# Fitting a minibinder to the UPF0102 protein PCC7418_1074

The binder covers a mixed surface on PCC7418_1074, a UPF0102 protein from Cyanobacteriota: a helix bearing polar, aromatic and basic side chains, a neighbouring strand, and the acidic end of the chain shown.

Target sequence: MVSLGELGEQVTAQWLQGQGWEILASRWRCRWGELDLVAYDRASTLSFVEVKTRQSRNWDADGLLAITSQKQRKLYRSAQMFLSAYPQFSELICRFDLALVKARLLSSERDCKTSLPPVTLNSPIFYHGYELTLTTYLEGID

Starting binder, 82 residues with three helices: SEAIRVSPRIAELIRRLLAQRERYVQDIPPDSPLGKQAAMMKRVAERLLAGVERGEPVTFDERELRFARAVIRAARSFLAAQ

The predicted pose of the binder on its target:
Amino acid sequence: MVSLGELGEQVTAQWLQGQGWEILASRWRCRWGELDLVAYDRASTLSFVEVKTRQSRNWDADGLLAITSQKQRKLYRSAQMFLSAYPQFSELICRFDLALVKARLLSSERDCKTSLPPVTLNSPIFYHGYELTLTTYLEGID
Amino acid sequence: SEAIRVSPRIAELIRRLLAQRERYVQDIPPDSPLGKQAAMMKRVAERLLAGVERGEPVTFDERELRFARAVIRAARSFLAAQ
Repeated sequence: MVSLGELGEQVTAQWLQGQGWEILASRWRCRWGELDLVAYDRASTLSFVEVKTRQSRNWDADGLLAITSQKQRKLYRSAQMFLSAYPQFSELICRFDLALVKARLLSSERDCKTSLPPVTLNSPIFYHGYELTLTTYLEGID
Repeated sequence: SEAIRVSPRIAELIRRLLAQRERYVQDIPPDSPLGKQAAMMKRVAERLLAGVERGEPVTFDERELRFARAVIRAARSFLAAQ
């Protein structure tokens, strides 16, 4: 069973792939934390993407844009571990991005797809019992 | 090499991003890949801002130019998101 957070990561990954990015890793874990997505633009840039997924009833866009100093430090340390493990990427420009995904639980008998359709910013898709919308993508929040 | 100029609005956003970043990078080893990148990003951002204050474009070599474009892209992304 796929968690809501994992659905948001899949939506974000699909959108990134549509933008020409390659997804190198999902939920990459190390002793300092977890990187939600690691993406490569196939040229010069490696992006560590944090994905925040929330149901509409809990939606607070301003609060979702905030990243604590402790969280940011964990992201930096986890990114360092990734680069140590995959030194072929160490010369790329590394960027930290933030994606916000809004979710709404669908009532029964809705059209939901078994495969993820193309994702466009601010356009909902219907997947695994949810209406999912990538509402925000911020580049270089670090 | 290329000469780059940024608008006062983008310069304001670069200042904010640079100040925010300073809080988090001080614990990063300077000889690490992220530490070296942080130093380059800071140097490039400061040069862009100084160029705005002097009303002059800034010339970067090819490697610096990649980072300058990355800084400007981050500022534009922040502006677009509000």

All structures here, and all gains, losses and ties, are computed estimates rather than measurements. Each mutant is made from the best design so far, the current lead, and compared with it.

## F67Y

Q: Is F67Y harmful or helpful?

A: Helpful, the prediction says, and it is kept. On binder helix 3, both phenylalanine and tyrosine rest against target Ile93. The added hydroxyl has no evident partner, so the contacts leave the gain unexplained.

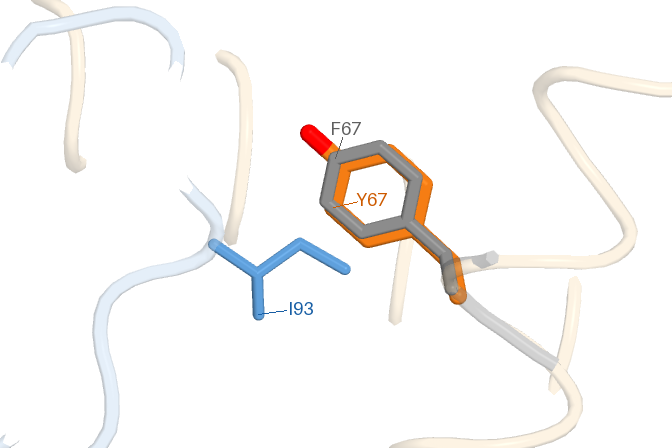
F67Y beside target Ile93, with the old side chain gray, the new one orange and target residues blue. Only one of the repeated predictions is pictured each time, with dashes for its possible hydrogen bonds; only those that persist from model to model count as bonds in the text.

## V25I+D27N

Q: Is V25I+D27N a weaker or stronger partner for the target?

A: Weaker, as modelled, so it is dropped. On binder helix 1, Ile25 loses valine's contact with target Tyr76. In the following loop, Asn27 still touches target Arg73 but lacks the charge for aspartate's salt bridge. Either loss could be responsible.

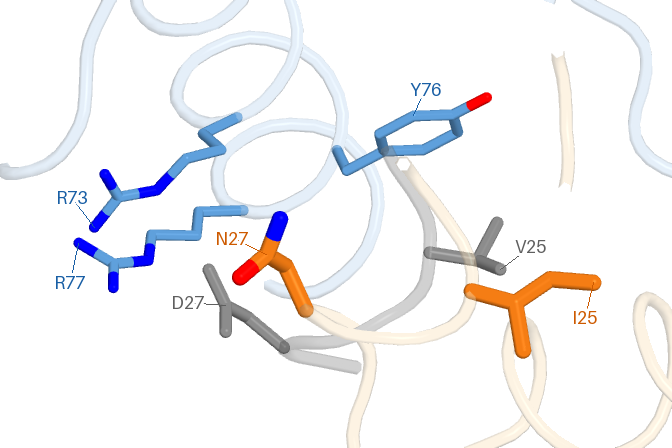
V25I+D27N with target Arg73, Tyr76 and Arg77.

## Y67A

Q: Does Y67A damage the interface?

A: Yes, predicted binding suffers greatly, and Tyr67 stays. Alanine removes the ring that lay against target Ile93, and the binder can no longer be placed reliably. That ring may be an anchor.

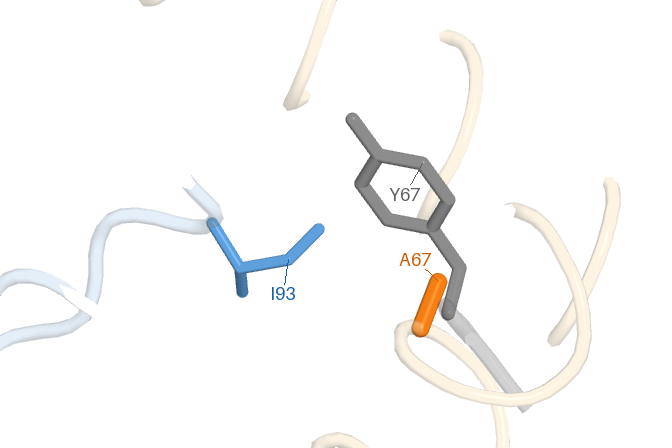
Y67A with target Ile93.

## R23E

Q: Does R23E hurt or help?

A: It is predicted to help greatly, and joins the current lead. On binder helix 1, Arg23 only grazed target Arg73, whereas Glu23 hydrogen-bonds to target Ser69. Binder Asp27 and Ile28 also settle against target Arg77. Removing a positive charge beside this basic helix plausibly contributes.

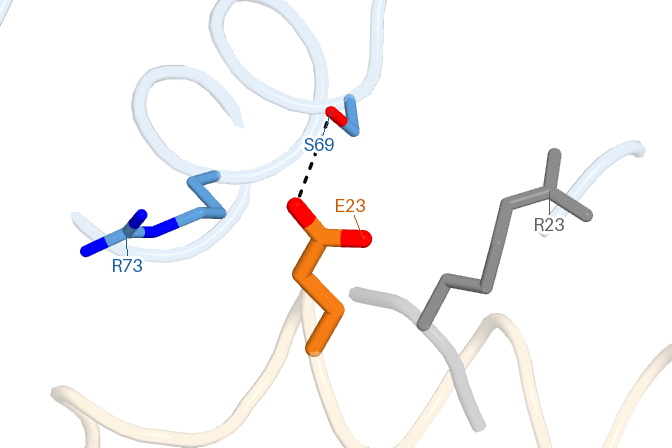
R23E with target Ser69 and Arg73.

## S32N

Q: Is the S32N mutant a weaker or stronger partner?

A: Far weaker, by prediction, so Ser32 stays. This binder loop serine hydrogen-bonds to target Gln80, while asparagine merely touches it. Binder Asp27 and Ile28 also stop packing against target Arg77, suggesting that the larger side chain unsettles the loop.

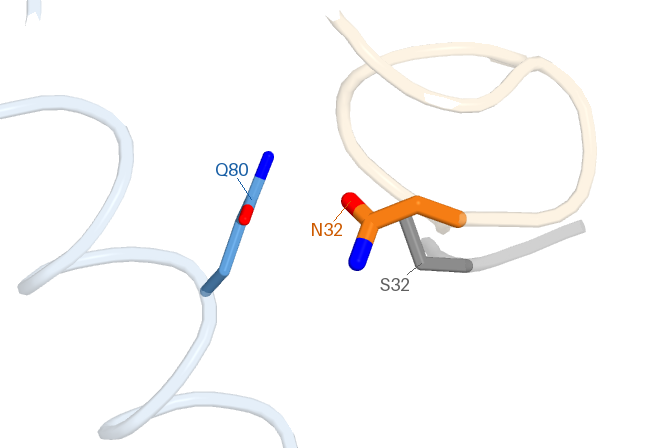
S32N with target Gln80.

## Y24T+Y67M

Q: Can you tell whether Y24T+Y67M damages the interface?

A: Binding is expected to suffer badly, and neither edit is kept. On binder helix 1, Tyr24 lay against target Ser69, Gln72 and Tyr76; threonine loses Ser69 but hydrogen-bonds to Gln72. Binder Met67 still meets target Ile93, though without a rigid ring. The edits' effects cannot be separated.

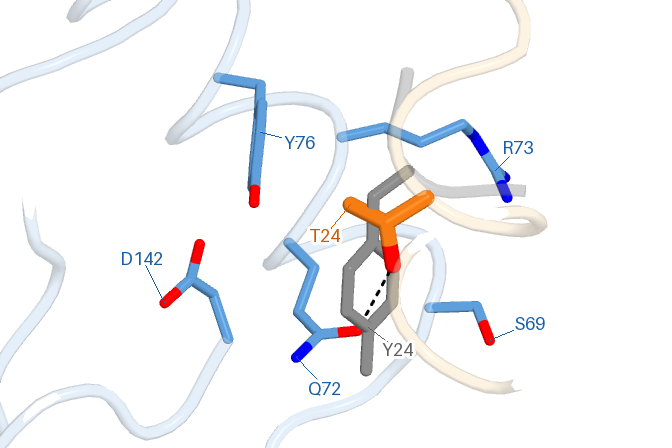
Y24T with target Ser69, Gln72 and Tyr76.

## P33V

Q: Is P33V harmful or helpful?

A: Very harmful here, the computation suggests, so it is discarded. Early in binder helix 2, valine keeps proline's contact with target Ser90 and adds target Leu83. However, binder Val25 and Ile28 lose their packing against target Tyr76 and Arg77, respectively, which may outweigh the addition.

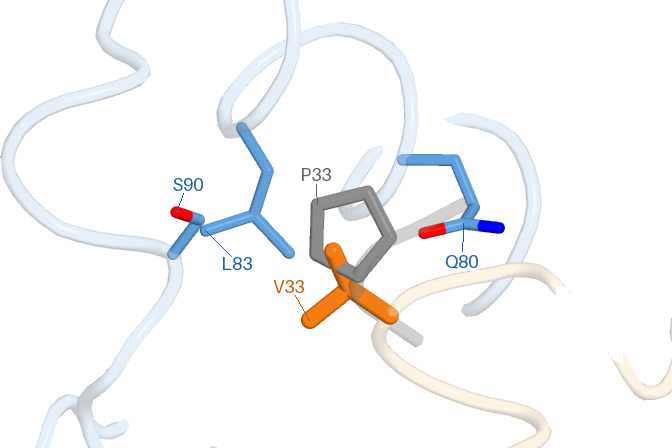
P33V with target Gln80, Leu83 and Ser90.

## Y24G

Q: Does Y24G make a weaker or stronger partner?

A: Weaker, in the prediction, and the current lead stands. With no side chain, binder Gly24 gives up tyrosine's packing against target Ser69, Gln72 and Tyr76. A new salt bridge between binder Glu23 and target Arg73 apparently does not compensate.

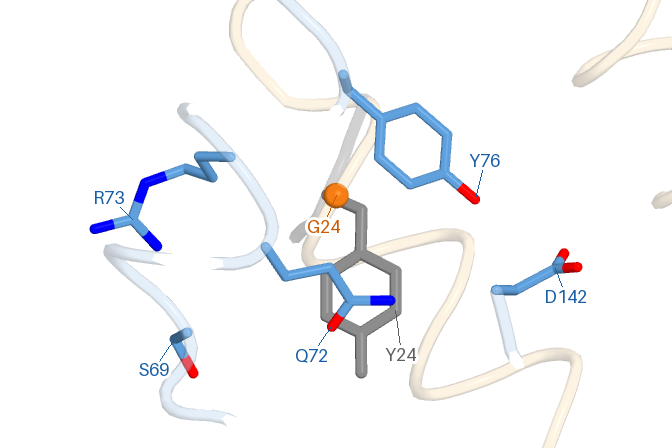
Y24G with target Ser69, Gln72, Arg73 and Tyr76.

## R21S

Q: Does R21S compromise the interface?

A: Yes, modelled binding declines, so Arg21 stays. From binder helix 1, arginine forms a salt bridge with target Asp142. Short, neutral serine hardly reaches that residue, which probably explains the decline.

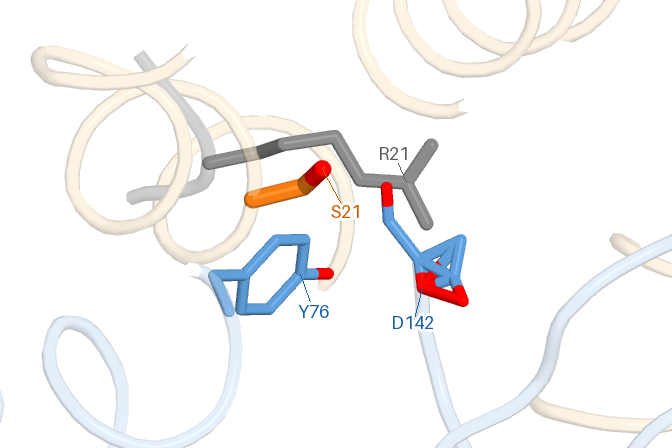
R21S with target Tyr76 and Asp142.

## Q20R+M41K

Q: Is Q20R+M41K harmful or helpful?

A: Helpful, as computed, and both edits carry forward. Binder Gln20 and Met41 made little contact. Now Arg20, on helix 1, hydrogen-bonds to the backbones of target Ile67 and Ile141. Lys41, on helix 2, bonds to the backbone of target Cys94 and forms a salt bridge with target Asp142. Long, positive side chains seem suited to this acidic region, though neither edit can be credited alone.

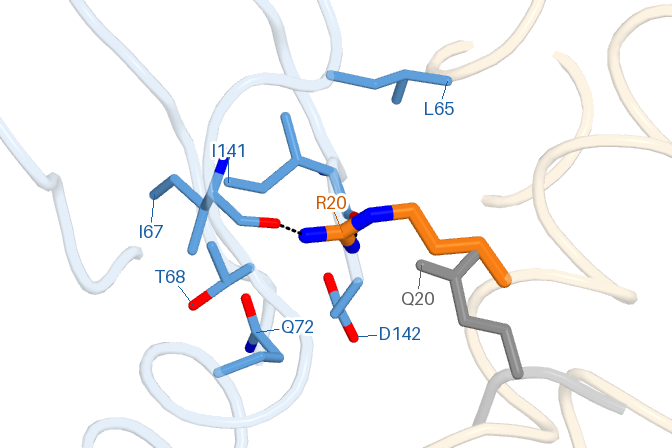
Q20R with target Ile67, Gln72, Ile141 and Asp142.

## F78N

Q: Is the F78N mutant a weaker or stronger partner?

A: Stronger, by prediction, and it becomes the current lead. On binder helix 3, Phe78 leaned on target Leu138 and Ile141. Asparagine retains Leu138 and hydrogen-bonds to the backbone of target Gly140, which phenylalanine's ring cannot do. That bond may explain the gain, which comes despite binder Lys41 losing its salt bridge.

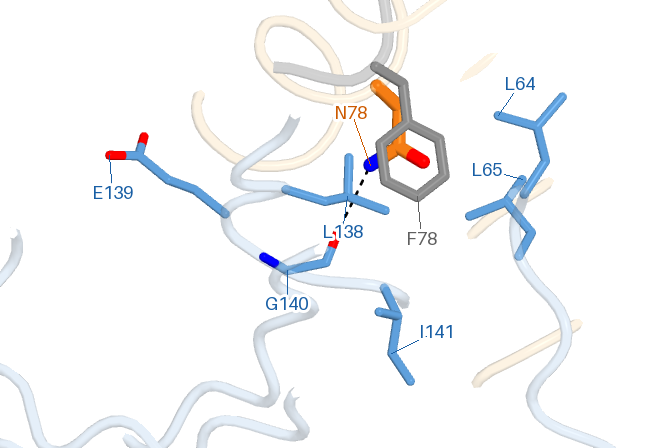
F78N with target Leu138, Gly140 and Ile141.

## Q37A

Q: Would Q37A damage the interface?

A: Yes, predicted binding falls sharply, so Gln37 stays. This glutamine on binder helix 2 hydrogen-bonds to the backbones of target Leu92 and Cys94 and lies against Ile93 and Cys94. Alanine holds none of these contacts, pointing to a central role for glutamine along the strand.

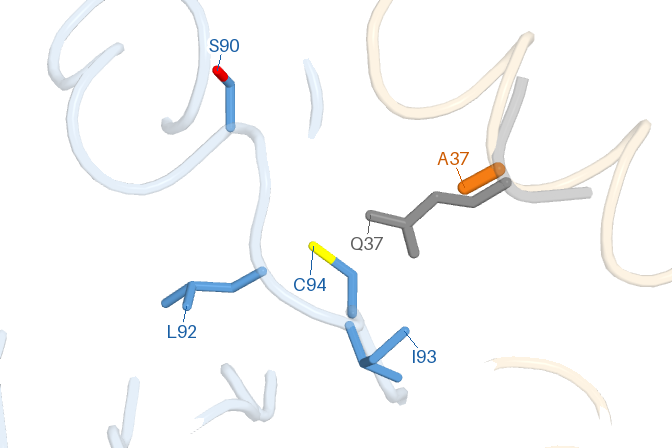
Q37A with target Leu92, Ile93 and Cys94.

## Y24G+A74S

Q: Does Y24G+A74S hurt or help?

A: It is predicted to help, and both edits are kept. Binder Gly24 again surrenders tyrosine's packing. On binder helix 3, Ala74 touched target Gly140, while Ser74 hydrogen-bonds to the backbone of target Glu139. Since Y24G alone hurt earlier, serine may supply the gain, but the current lead has changed since then, including at nearby position 20.

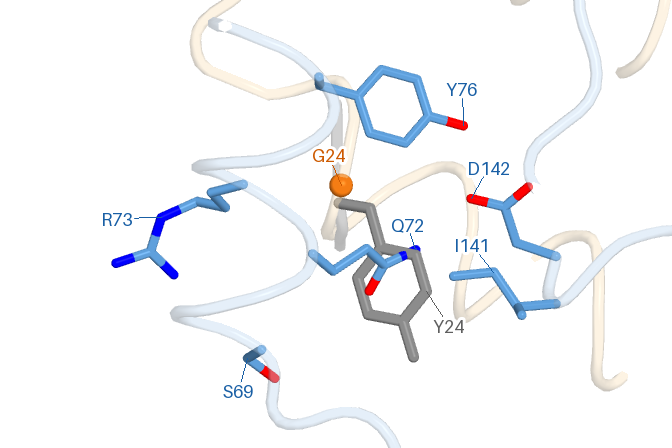
Y24G with target Ser69, Gln72, Tyr76 and Asp142.

## A81S

Q: Is the A81S mutant a weaker or stronger partner?

A: Apparently neither, as modelled, so Ala81 stays. At the end of binder helix 3, alanine and serine both only brush target Leu138, and the hydroxyl finds no target partner.

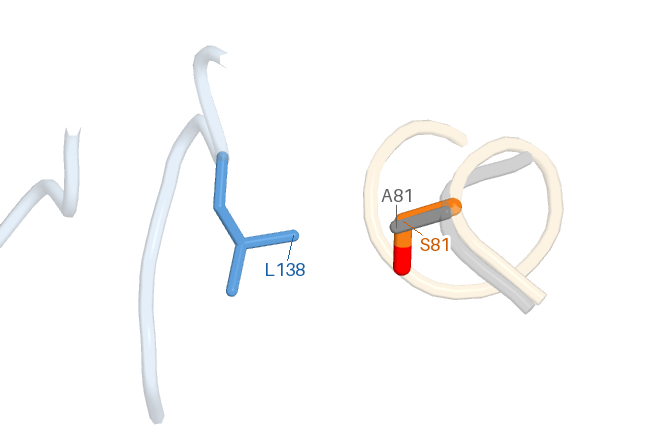
A81S with target Leu138.

## K41L+Y67F

Q: Does K41L+Y67F damage the interface?

A: Yes, binding is expected to suffer, and the pair is dropped. Nonpolar binder Leu41 cannot make lysine's hydrogen bond to the backbone of target Cys94. Binder Phe67 still meets target Ile93 but reverses an earlier gain. Both edits may contribute.

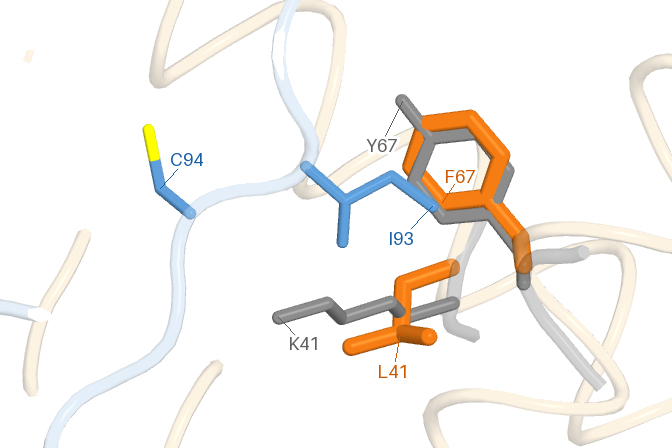
K41L+Y67F with target Ile93 and Cys94.

## V25I+Q37Y

Q: Is V25I+Q37Y harmful or helpful?

A: Very harmful, by prediction, so neither edit is kept. Binder Ile25 preserves valine's contact with target Tyr76. Binder Tyr37 keeps the backbone bond to target Cys94 and adds a hydrogen bond to Asp142, but loses target Leu92 and Ile93. The bulky ring may fit the strand poorly, although V25I could share the blame.

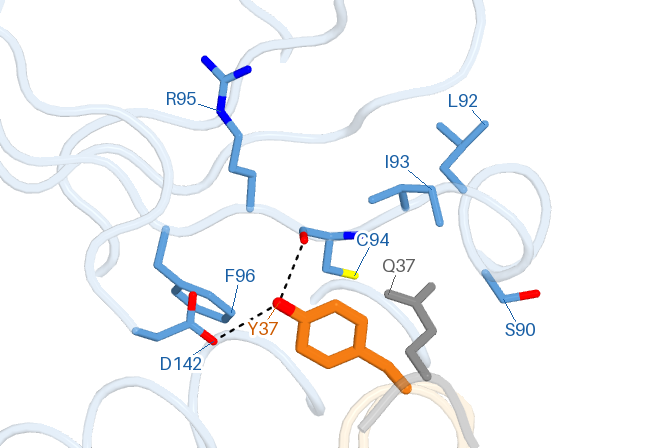
Q37Y with target Leu92, Ile93, Cys94 and Asp142.

## Q37L

Q: Does Q37L make a weaker or stronger partner?

A: Weaker, as computed, and binder Gln37 remains. Leucine touches target Cys94 but loses Ile93 and both backbone hydrogen bonds. Similar bulk seems unable to replace the amide.

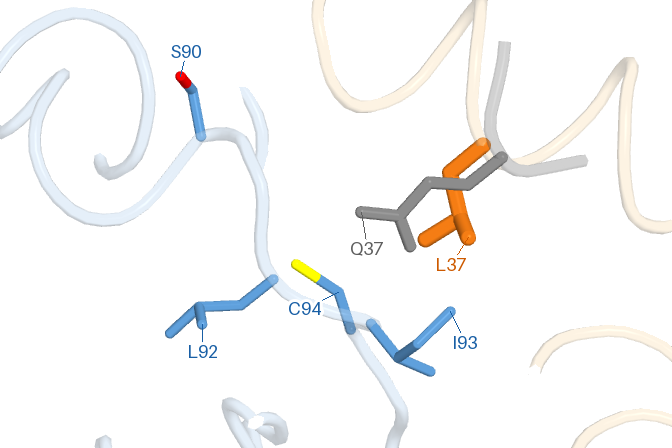
Q37L with target Leu92, Ile93 and Cys94.

## P33V+R73H

Q: Would P33V+R73H damage the interface?

A: No, predicted binding holds about level, and the current lead stands. Binder Val33 again adds contact with target Leu83. On binder helix 3, Arg73 formed a salt bridge with target Glu139 but sat near positive target Arg95; histidine hydrogen-bonds to Glu139 without that like-charge pairing. Either R73H offsets valine's earlier cost or this version of the binder tolerates valine better.

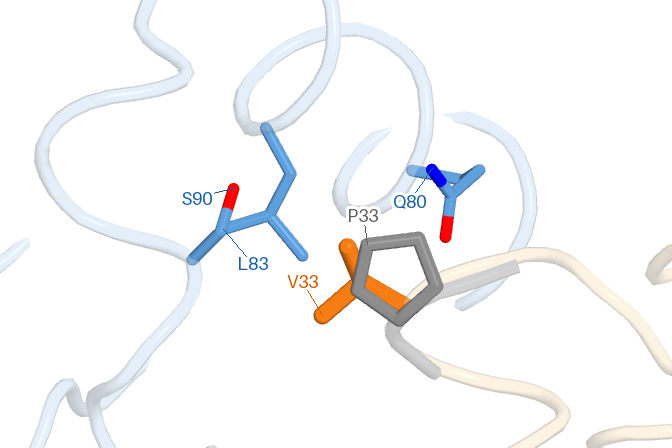
P33V with target Gln80, Leu83 and Ser90.

## E23S+R66K

Q: Is E23S+R66K harmful or helpful?

A: Neither, the prediction suggests, and it is not adopted. Binder Ser23 loses glutamate's hydrogen bond to target Ser69. On binder helix 3, Lys66 rests against target Ile93, which arginine only skimmed. The effects may cancel, or the earlier gain at position 23 may have come mostly from removing arginine.

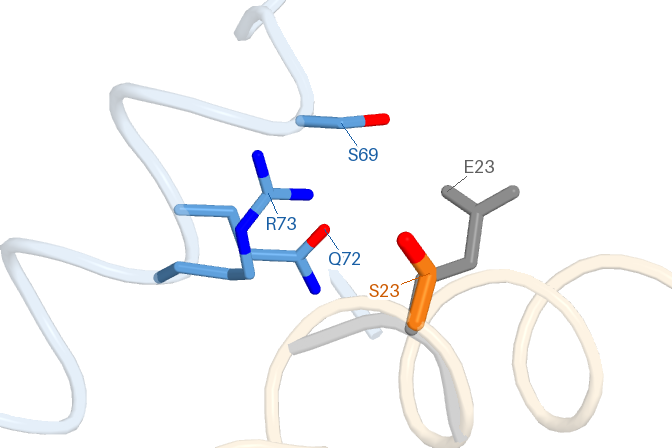
E23S with target Ser69, Gln72 and Arg73.

## Q20R+R23E+Y24G+M41K+F67Y+A74S+F78N

The best design overall carries these edits. It is predicted to bind far better than the start, with a confidently modelled interface.

Final sequence: SEAIRVSPRIAELIRRLLARREEGVQDIPPDSPLGKQAAMKKRVAERLLAGVERGEPVTFDERELRYARAVIRSARSNLAAQ

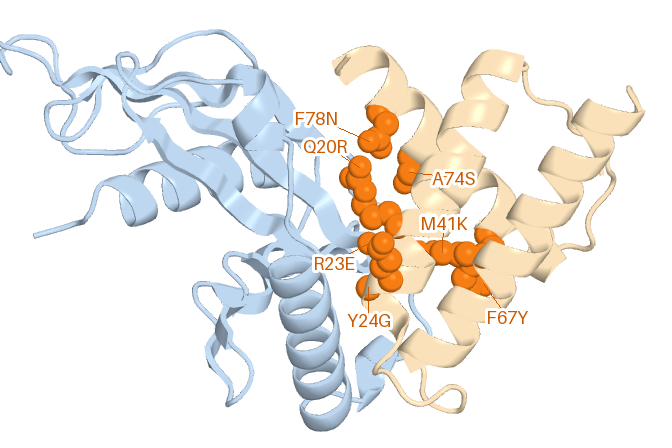
The final complex, with the target pale blue, the binder pale orange and side chains that differ from the start as orange spheres.

## What this target wants from a binder

Along the target's strand, the predictions favor hydrogen bonds to the backbone, most clearly from binder Gln37 and probably from Lys41. They also favor an aromatic ring at binder position 67, preferably tyrosine, against target Ile93.

At the target's acidic end, they favor binder Arg21 beside target Asp142, and polar side chains that reach the backbone: binder Asn78 and, on the evidence of paired edits only, Arg20 and Ser74.

Beside the target's basic helix, they favor glutamate over arginine at binder position 23, and serine over asparagine at 32. The best design also keeps Asp27 paired with target Arg73 and Arg77, while nonpolar binder Val25, Ile28 and Leu34 cover that helix.

The predictions argue against stripping the ring from binder position 67, shortening Arg21 to serine, or trading the amide of Gln37 for a nonpolar side chain. Y24G and P33V call for caution, since each is predicted to hurt alone and is tolerated only alongside another edit in a later design.